# Side-chain replacements in an antibody Fv against a bacterial HMA domain-containing protein

Target, a bacterial HMA domain-containing protein: MLDEFRLRADSLEFRGGWYNAAMTLVEVTYELQSPLTEQQLRHLGEFANTYGLRRFRIDESKKQLSFEYDASRLRETQVAHALGQARIAVARKVN

Starting Fv: VH: EVKLDETGGGLVQPGRPMKLSCVASGFDISNKYMNWVRQSPEKGLEWVAQIRIQYFKYETYYSDSVKGRFTISRDDSKSSVYLQMNNLRAEDMGIYYCTSSSFSVMYWGQGTLVTVSA VL: DVVMTQTPLSLPVSLGDQASISCRSSQSVEDDLGSTYLHWYLQKPGQSPKLLIYKVSKRHSGVPDRFSGSGSGTDFTLKISRVEAEDLGVYFCSQDNDKPYTFGGGTKLEIK

Predicted complex (target, then binder):
Amino acid sequence: MLDEFRLRADSLEFRGGWYNAAMTLVEVTYELQSPLTEQQLRHLGEFANTYGLRRFRIDESKKQLSFEYDASRLRETQVAHALGQARIAVARKVN
Amino acid sequence: EVKLDETGGGLVQPGRPMKLSCVASGFDISNKYMNWVRQSPEKGLEWVAQIRIQYFKYETYYSDSVKGRFTISRDDSKSSVYLQMNNLRAEDMGIYYCTSSSFSVMYWGQGTLVTVSA
Amino acid sequence: DVVMTQTPLSLPVSLGDQASISCRSSQSVEDDLGSTYLHWYLQKPGQSPKLLIYKVSKRHSGVPDRFSGSGSGTDFTLKISRVEAEDLGVYFCSQDNDKPYTFGGGTKLEIK
Repeated sequence: MLDEFRLRADSLEFRGGWYNAAMTLVEVTYELQSPLTEQQLRHLGEFANTYGLRRFRIDESKKQLSFEYDASRLRETQVAHALGQARIAVARKVN
Repeated sequence: EVKLDETGGGLVQPGRPMKLSCVASGFDISNKYMNWVRQSPEKGLEWVAQIRIQYFKYETYYSDSVKGRFTISRDDSKSSVYLQMNNLRAEDMGIYYCTSSSFSVMYWGQGTLVTVSA
Repeated sequence: DVVMTQTPLSLPVSLGDQASISCRSSQSVEDDLGSTYLHWYLQKPGQSPKLLIYKVSKRHSGVPDRFSGSGSGTDFTLKISRVEAEDLGVYFCSQDNDKPYTFGGGTKLEIK
């Protein structure tokens, strides 16, 4: 399955491949201390593919990174771990 | 179906310009790094140029062999990538592939032949 | 520039044989976060290269499990456990960790 990113004015969105009508969709948003590097984006894309995330999105103007996932299959602690593995400096969780 | 279709190749005299085009279908290139890679019997596969995505301000990179002569550009609204080649030399001869990558995986078009001959 | 050196240049085999192709990089192709950007492509006659293995050992979608990649540091190997006629062609290793992106010289897998 190919990674798919969608570009809007100052944001980038990656979508995974699966939808299931019975899922509990959750979005978590983090404020970043700095813009993501290419290496960090490569690692996020690989995380998303490996775990089948619905999507992740980067809002450059707000310096925010959001993940949308099925909470019955993926836990926020796994998302936070992926951020740590990619050395992504988070200022705070927004939601 | 994912496709990258290169056009614009052909015969050109040394010192003359040529412009290659690449049209993508079946996917959105706006979030893909786009490259040109060429292949010749003498040098094998050789990366030529890259243009990044808007998140990285459409930055461009060139191999040393083409810097100052070649310009890569993109028009995401037309799903297209271009390579303007100026002052062509014999060593620029080869098959030119448009490639698309999602940071880890590179997809290739079928290529367009550039022949540089007096 | 990272130089990618493949051996052998030509690999004659019988169908059903195991094949092994070596790629050596002149320096590490590992990023600061621990990912190694070493990939393998197959180019069949008259076609463009097609991805087989990415990041050393990960099979691209649709690639048979008789293809396996391994290695670390600067030494990498592609193995084909039982060569089939569809596997014939030229194999390239590549790196896209450092610009310029570079490719090996190729290994032609052909019938004895």

The site centred on the target helix carrying Glu38, Gln39, Leu41, Arg42, His43 and Glu46, along with nearby strands and loops. Binder residues are marked HC (heavy chain) or LC (light chain), and unmarked residues are the target's. Numbering is sequential along each chain, not by an antibody scheme. All structures and effects on binding were computed, not measured.

## 1. LC D32T + LC S35T

Once LC D32T + LC S35T was introduced, the Fv became a weaker predicted binder. In CDR-L1, LC Asp32 had rested against Gln39 and hydrogen-bonded through its backbone to Arg87, while LC Ser35 had bonded to His43. Branched threonines may have crowded the loop, but the variant had no reliable pose to inspect.

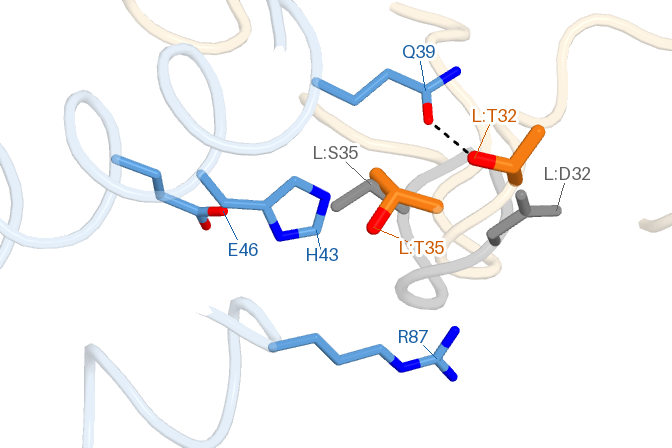
LC D32T + LC S35T near target Gln39, His43, Glu46 and Arg87, with old side chains gray, new ones orange and target residues blue. These views use one predicted model apiece and draw its polar contacts as dashes; some don't hold up in repeat predictions, and the text doesn't count them.

## 2. LC D31H + LC K99F

In the LC D31H + LC K99F variant, predicted recognition was poorer than in the working design. LC His31 hydrogen-bonded to Gln39 but lacked the aspartate's bond to His43. LC Lys99 had grazed Glu38, whereas phenylalanine made no lasting contact. The HC Arg52 salt bridge to Glu38 and the backbone bond to Arg87 also disappeared.

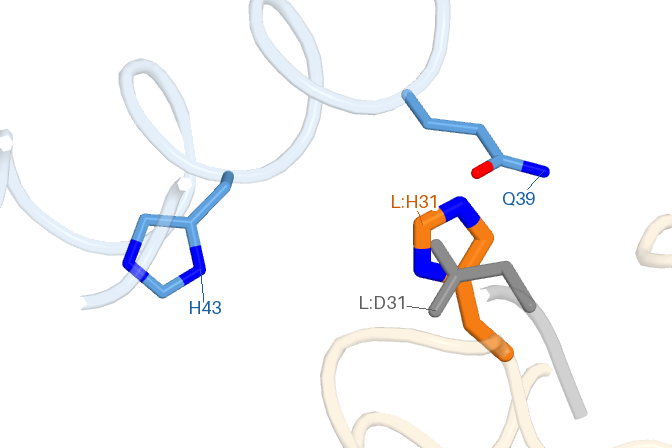
LC D31H beside target Gln39 and His43.

## 3. LC S61T + LC D96N

For predicted binding, LC S61T + LC D96N was about neutral, and it was not kept. LC position 61 lay off the interface. In CDR-L3, LC Asn96 gave up the aspartate's salt bridge to Arg42 but retained the backbone hydrogen bond. The charge seemed dispensable, although a new backbone bond from LC Asp32 to Gln39 may have compensated.

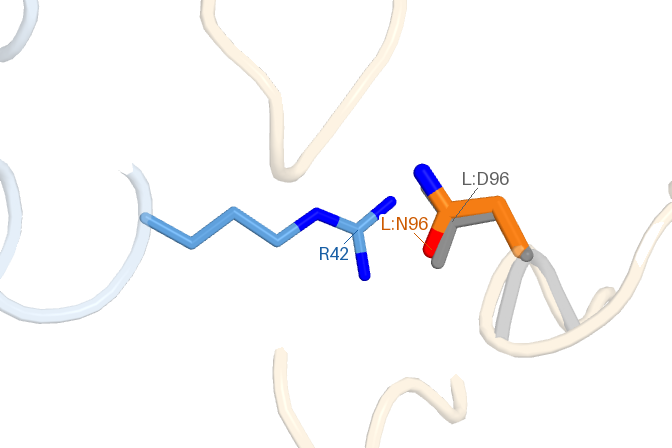
LC D96N beside target Arg42.

## 4. HC Y107S + LC Y37S

Had HC Y107S + LC Y37S gone ahead, it would have replaced the working design with a weaker predicted binder. LC Tyr37 had lain against Arg42, while HC Tyr107 had no persistent target contact. No dependable pose emerged. Serine was probably too short to support the arginine, though either replacement could have been responsible.

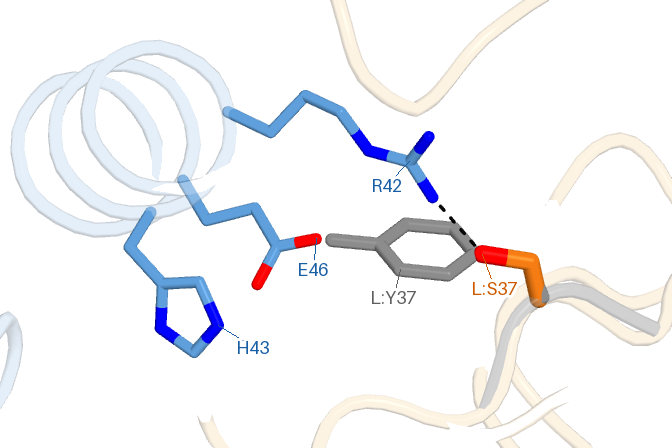
LC Y37S near target Arg42, His43 and Glu46.

## 5. LC L33M + LC Y37L

Against the working design, the LC L33M + LC Y37L variant lost heavily on predicted affinity. LC Leu33 had nestled among Gln39, Gln40, His43, Ala86 and Arg87. Both it and the ring against Arg42 were exchanged for other hydrophobic shapes, and the pose became uncertain, suggesting that hydrophobicity alone was insufficient.

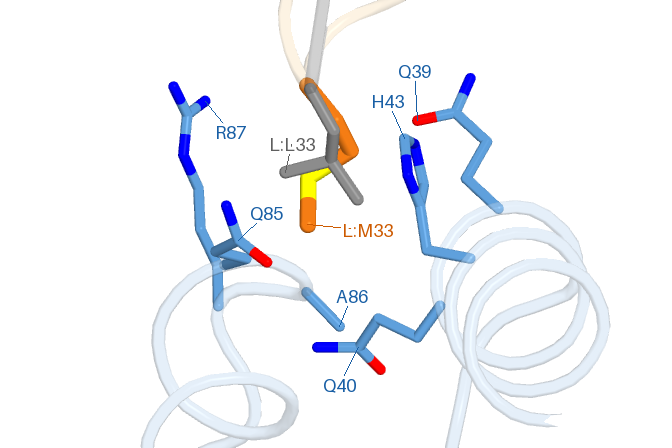
LC L33M near target Gln39, Gln40, His43, Ala86 and Arg87.

## 6. HC N31Y + LC Y37Q

The predicted result for HC N31Y + LC Y37Q was a large setback. HC Asn31 in CDR-H1 had only brushed Leu7, Leu12 and Glu13. A bulky ring may not have fitted there, and LC Tyr37 was removed at the same time. Without a trustworthy pose, the effects could not be separated.

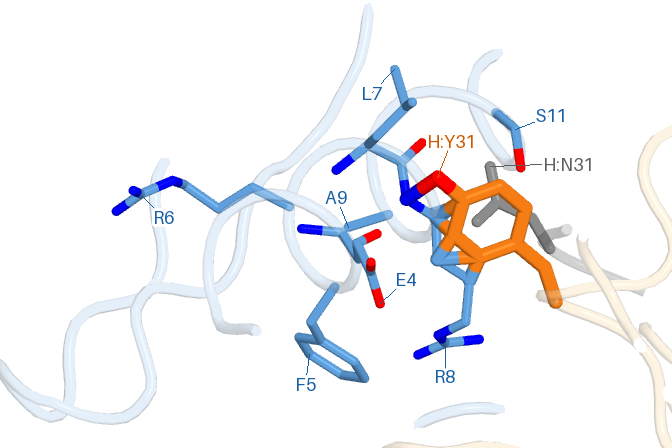
HC N31Y near target Phe5, Leu7, Ala9 and Ser11.

## 7. HC F103K + LC D96Q

With HC F103K + LC D96Q introduced, the Fv became a far weaker predicted binder, with no settled pose. HC Phe103 in CDR-H3 had packed against Leu41 and Arg42. Since LC Asp96 had earlier lost its charge at little apparent cost, suspicion fell on placing lysine beside a leucine and another positive side chain. The longer LC Gln96 may also have contributed.

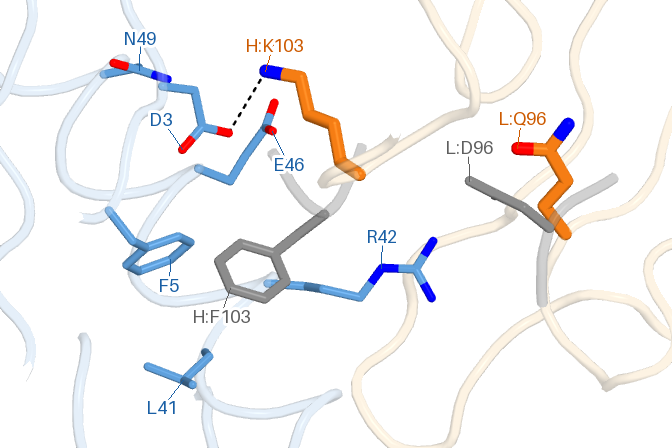
HC F103K + LC D96Q near target Leu41, Arg42 and Glu46.

## 8. HC Y55F + LC D32G

In the HC Y55F + LC D32G variant, modelled recognition fell below that of the working design. HC Tyr55 in CDR-H2 had hydrogen-bonded to the Leu36 backbone and packed against Leu36, Leu41 and Ile58. Lacking the hydroxyl, the ring lay against Asp10, Ser11, Leu12 and Glu60 instead, and neighbouring HC Phe56 left Thr37 and Glu38. The hydroxyl may thus have positioned the loop. LC Gly32, meanwhile, kept only a faint contact with Arg87.

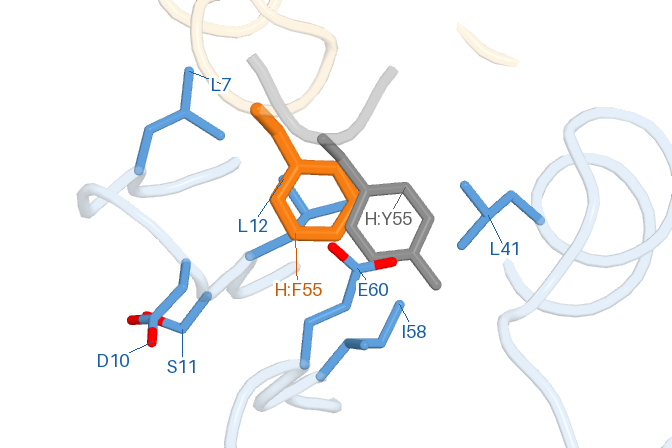
HC Y55F near target Asp10, Ser11, Leu12, Leu41, Ile58 and Glu60.

## 9. HC S102Q + LC K99R

For binding to the target, HC S102Q + LC K99R was predicted to be beneficial, and the variant became the working design. LC Arg99 formed a salt bridge with Glu38, which lysine had scarcely reached. HC Gln102 lightly touched Phe14 and Arg15, where serine had made no regular contact. Arginine's reach and broad charged tip offered a plausible explanation, but neither replacement was tested alone.

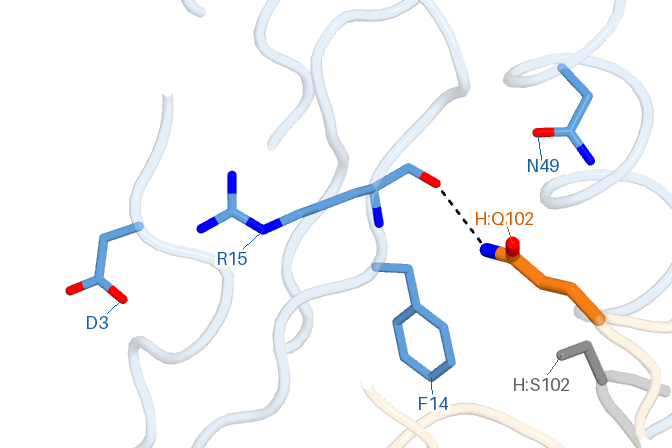
HC S102Q near target Phe14 and Arg15.

## 10. HC R52A + HC M106T

With HC R52A + HC M106T in place, the working design was outperformed in predicted binding, and both replacements were carried forward. HC Ala52 gave up a salt bridge to Glu38, and HC position 106 had no sustained target contact before or after. The contacts did not explain the gain. Possibly LC Arg99 had made a second arginine at Glu38 redundant.

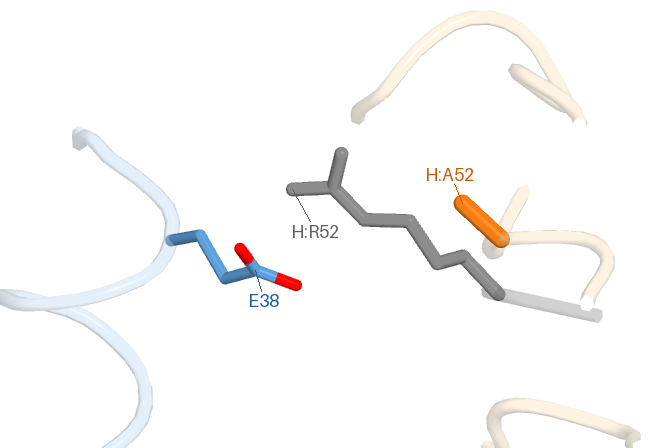
HC R52A near target Glu38.

## 11. HC S30F + LC L33A

Against the working design, the HC S30F + LC L33A variant lost on predicted affinity. LC Ala33 still met His43 but no longer reached Gln39, Ala86 or Arg87. HC Phe30 lost the serine's marginal contact with Leu12. The shrunken packing at LC position 33 seemed the likelier cause.

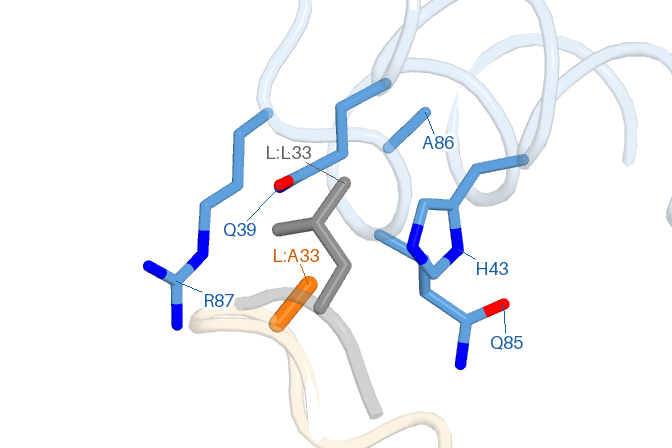
LC L33A near target Gln39, His43, Ala86 and Arg87.

## 12. HC F103Q + LC D31Y

In summary, HC F103Q + LC D31Y was a major predicted setback. HC Phe103 had by now been seated among target Phe14, Leu41, Arg42, Gly45 and Phe56. In a shifted pose, glutamine merely skimmed Met1, Asp3 and Glu4. LC Tyr31 traded the aspartate's contacts for backbone bonds to Gln39 and His43 and packing along the helix, while LC Leu33 lost most of its partners. As in trial 7, this largely nonpolar patch appeared ill-suited to a polar side chain.

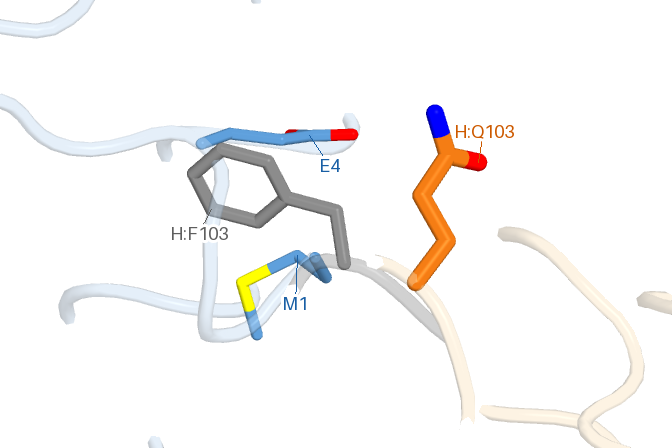
HC F103Q near target Met1 and Glu4, with the old binder laid onto the new pose.

## 13. HC F56N + LC D96G

Once HC F56N + LC D96G was introduced, predicted binding weakened. HC Phe56 had covered Thr37, Glu38 and Leu41, whereas asparagine hardly reached Leu41. LC Gly96 retained the backbone bond to Arg42 without the salt bridge. The pose moved, and HC Phe103 left Phe14. Lost aromatic packing and a more flexible CDR-L3 were both plausible causes.

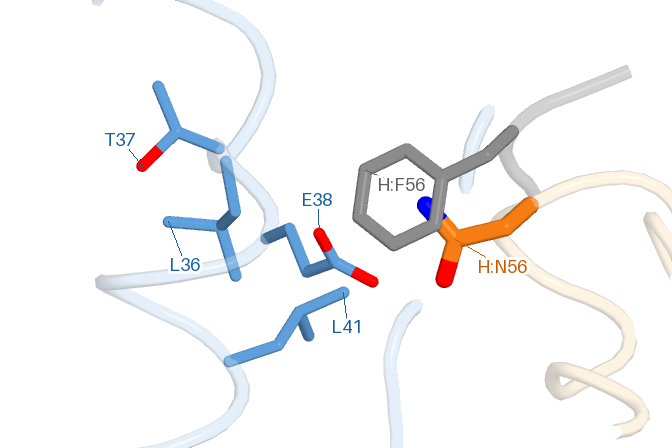
HC F56N near target Leu36, Thr37, Glu38 and Leu41.

## 14. HC Q54R + LC Y54V

In the HC Q54R + LC Y54V variant, predicted recognition improved, and it became the working design. HC Arg54 kept the glutamine's hydrogen bond to the Ala9 backbone, added one to the Ser11 backbone and formed a salt bridge with Glu60. A long, positive hydrogen-bond donor suited these acceptors. Framework LC position 54 stayed off the target, but an indirect role remained possible, since CDR-L1 gained bonds to Gln39 and His43.

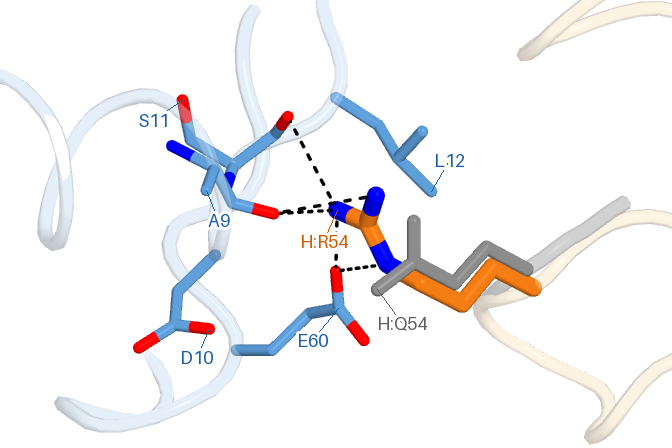
HC Q54R near target Ala9, Ser11 and Glu60.

## 15. LC Y37Q + LC K55V

For predicted binding, LC Y37Q + LC K55V was detrimental. LC Gln37 preserved the tyrosine's packing on Arg42 and bond to Glu46, but not its bond to His43. In CDR-L2, LC Val55 lost the lysine's salt bridge and scarcely met Glu46. The HC Ser104 bond to Arg42 also went, so the polar network along the helix appeared to have thinned.

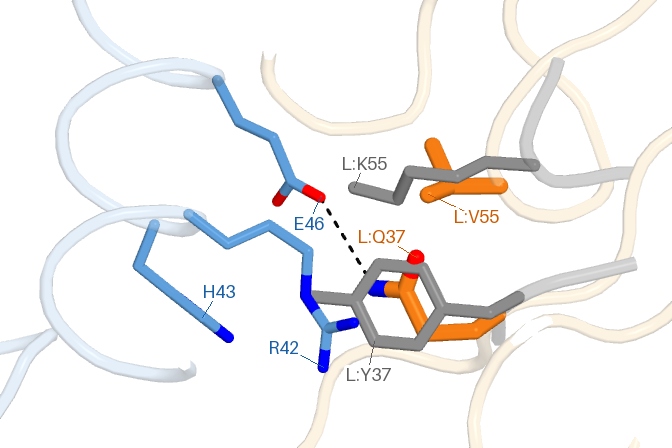
LC Y37Q + LC K55V near target Arg42, His43 and Glu46.

## The resulting design

The best design came from trial 14 and carried HC R52A + HC Q54R + HC S102Q + HC M106T + LC Y54V + LC K99R. It was predicted to bind far better than the starting Fv, with a confidently modelled interface.

Final Fv: VH: EVKLDETGGGLVQPGRPMKLSCVASGFDISNKYMNWVRQSPEKGLEWVAQIAIRYFKYETYYSDSVKGRFTISRDDSKSSVYLQMNNLRAEDMGIYYCTSSQFSVTYWGQGTLVTVSA VL: DVVMTQTPLSLPVSLGDQASISCRSSQSVEDDLGSTYLHWYLQKPGQSPKLLIVKVSKRHSGVPDRFSGSGSGTDFTLKISRVEAEDLGVYFCSQDNDRPYTFGGGTKLEIK

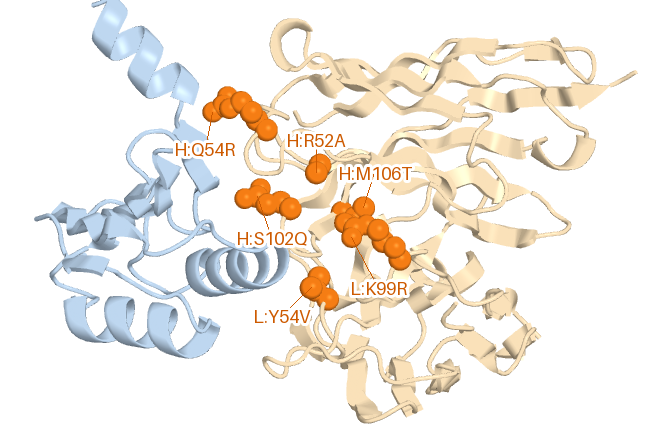
The whole final complex, with the target pale blue, the binder pale orange and side chains that differ from the start as orange spheres.

## What this target wants from a binder

Replacements were always paired, so preferences at single positions remained inferences. The predictions favored aromatic packing around Leu41: HC Phe103 towards Phe14 and Arg42, HC Phe56 over Thr37 and Glu38, and HC Tyr55 with its hydroxyl on the Leu36 backbone. They also favored a positive partner for each nearby glutamate: LC Arg99 for Glu38, LC Lys55 for Glu46 and HC Arg54 for Glu60.

In CDR-L1, they favored leucine at LC 33 between the helix and Ala86 and Arg87, tyrosine at LC 37 against Arg42, and small polar residues at LC 31, 32 and 35 to bond with Gln39, His43 and Glu46.

Not every salt bridge appeared necessary: LC 96 tolerated asparagine, and the best design did without HC Arg52. The changes to avoid, by these predictions, were polar side chains at HC 56 or HC 103, loss of the HC Tyr55 hydroxyl or the LC Lys55 charge, bulky rings at LC 31, and replacing LC Leu33 or LC Tyr37.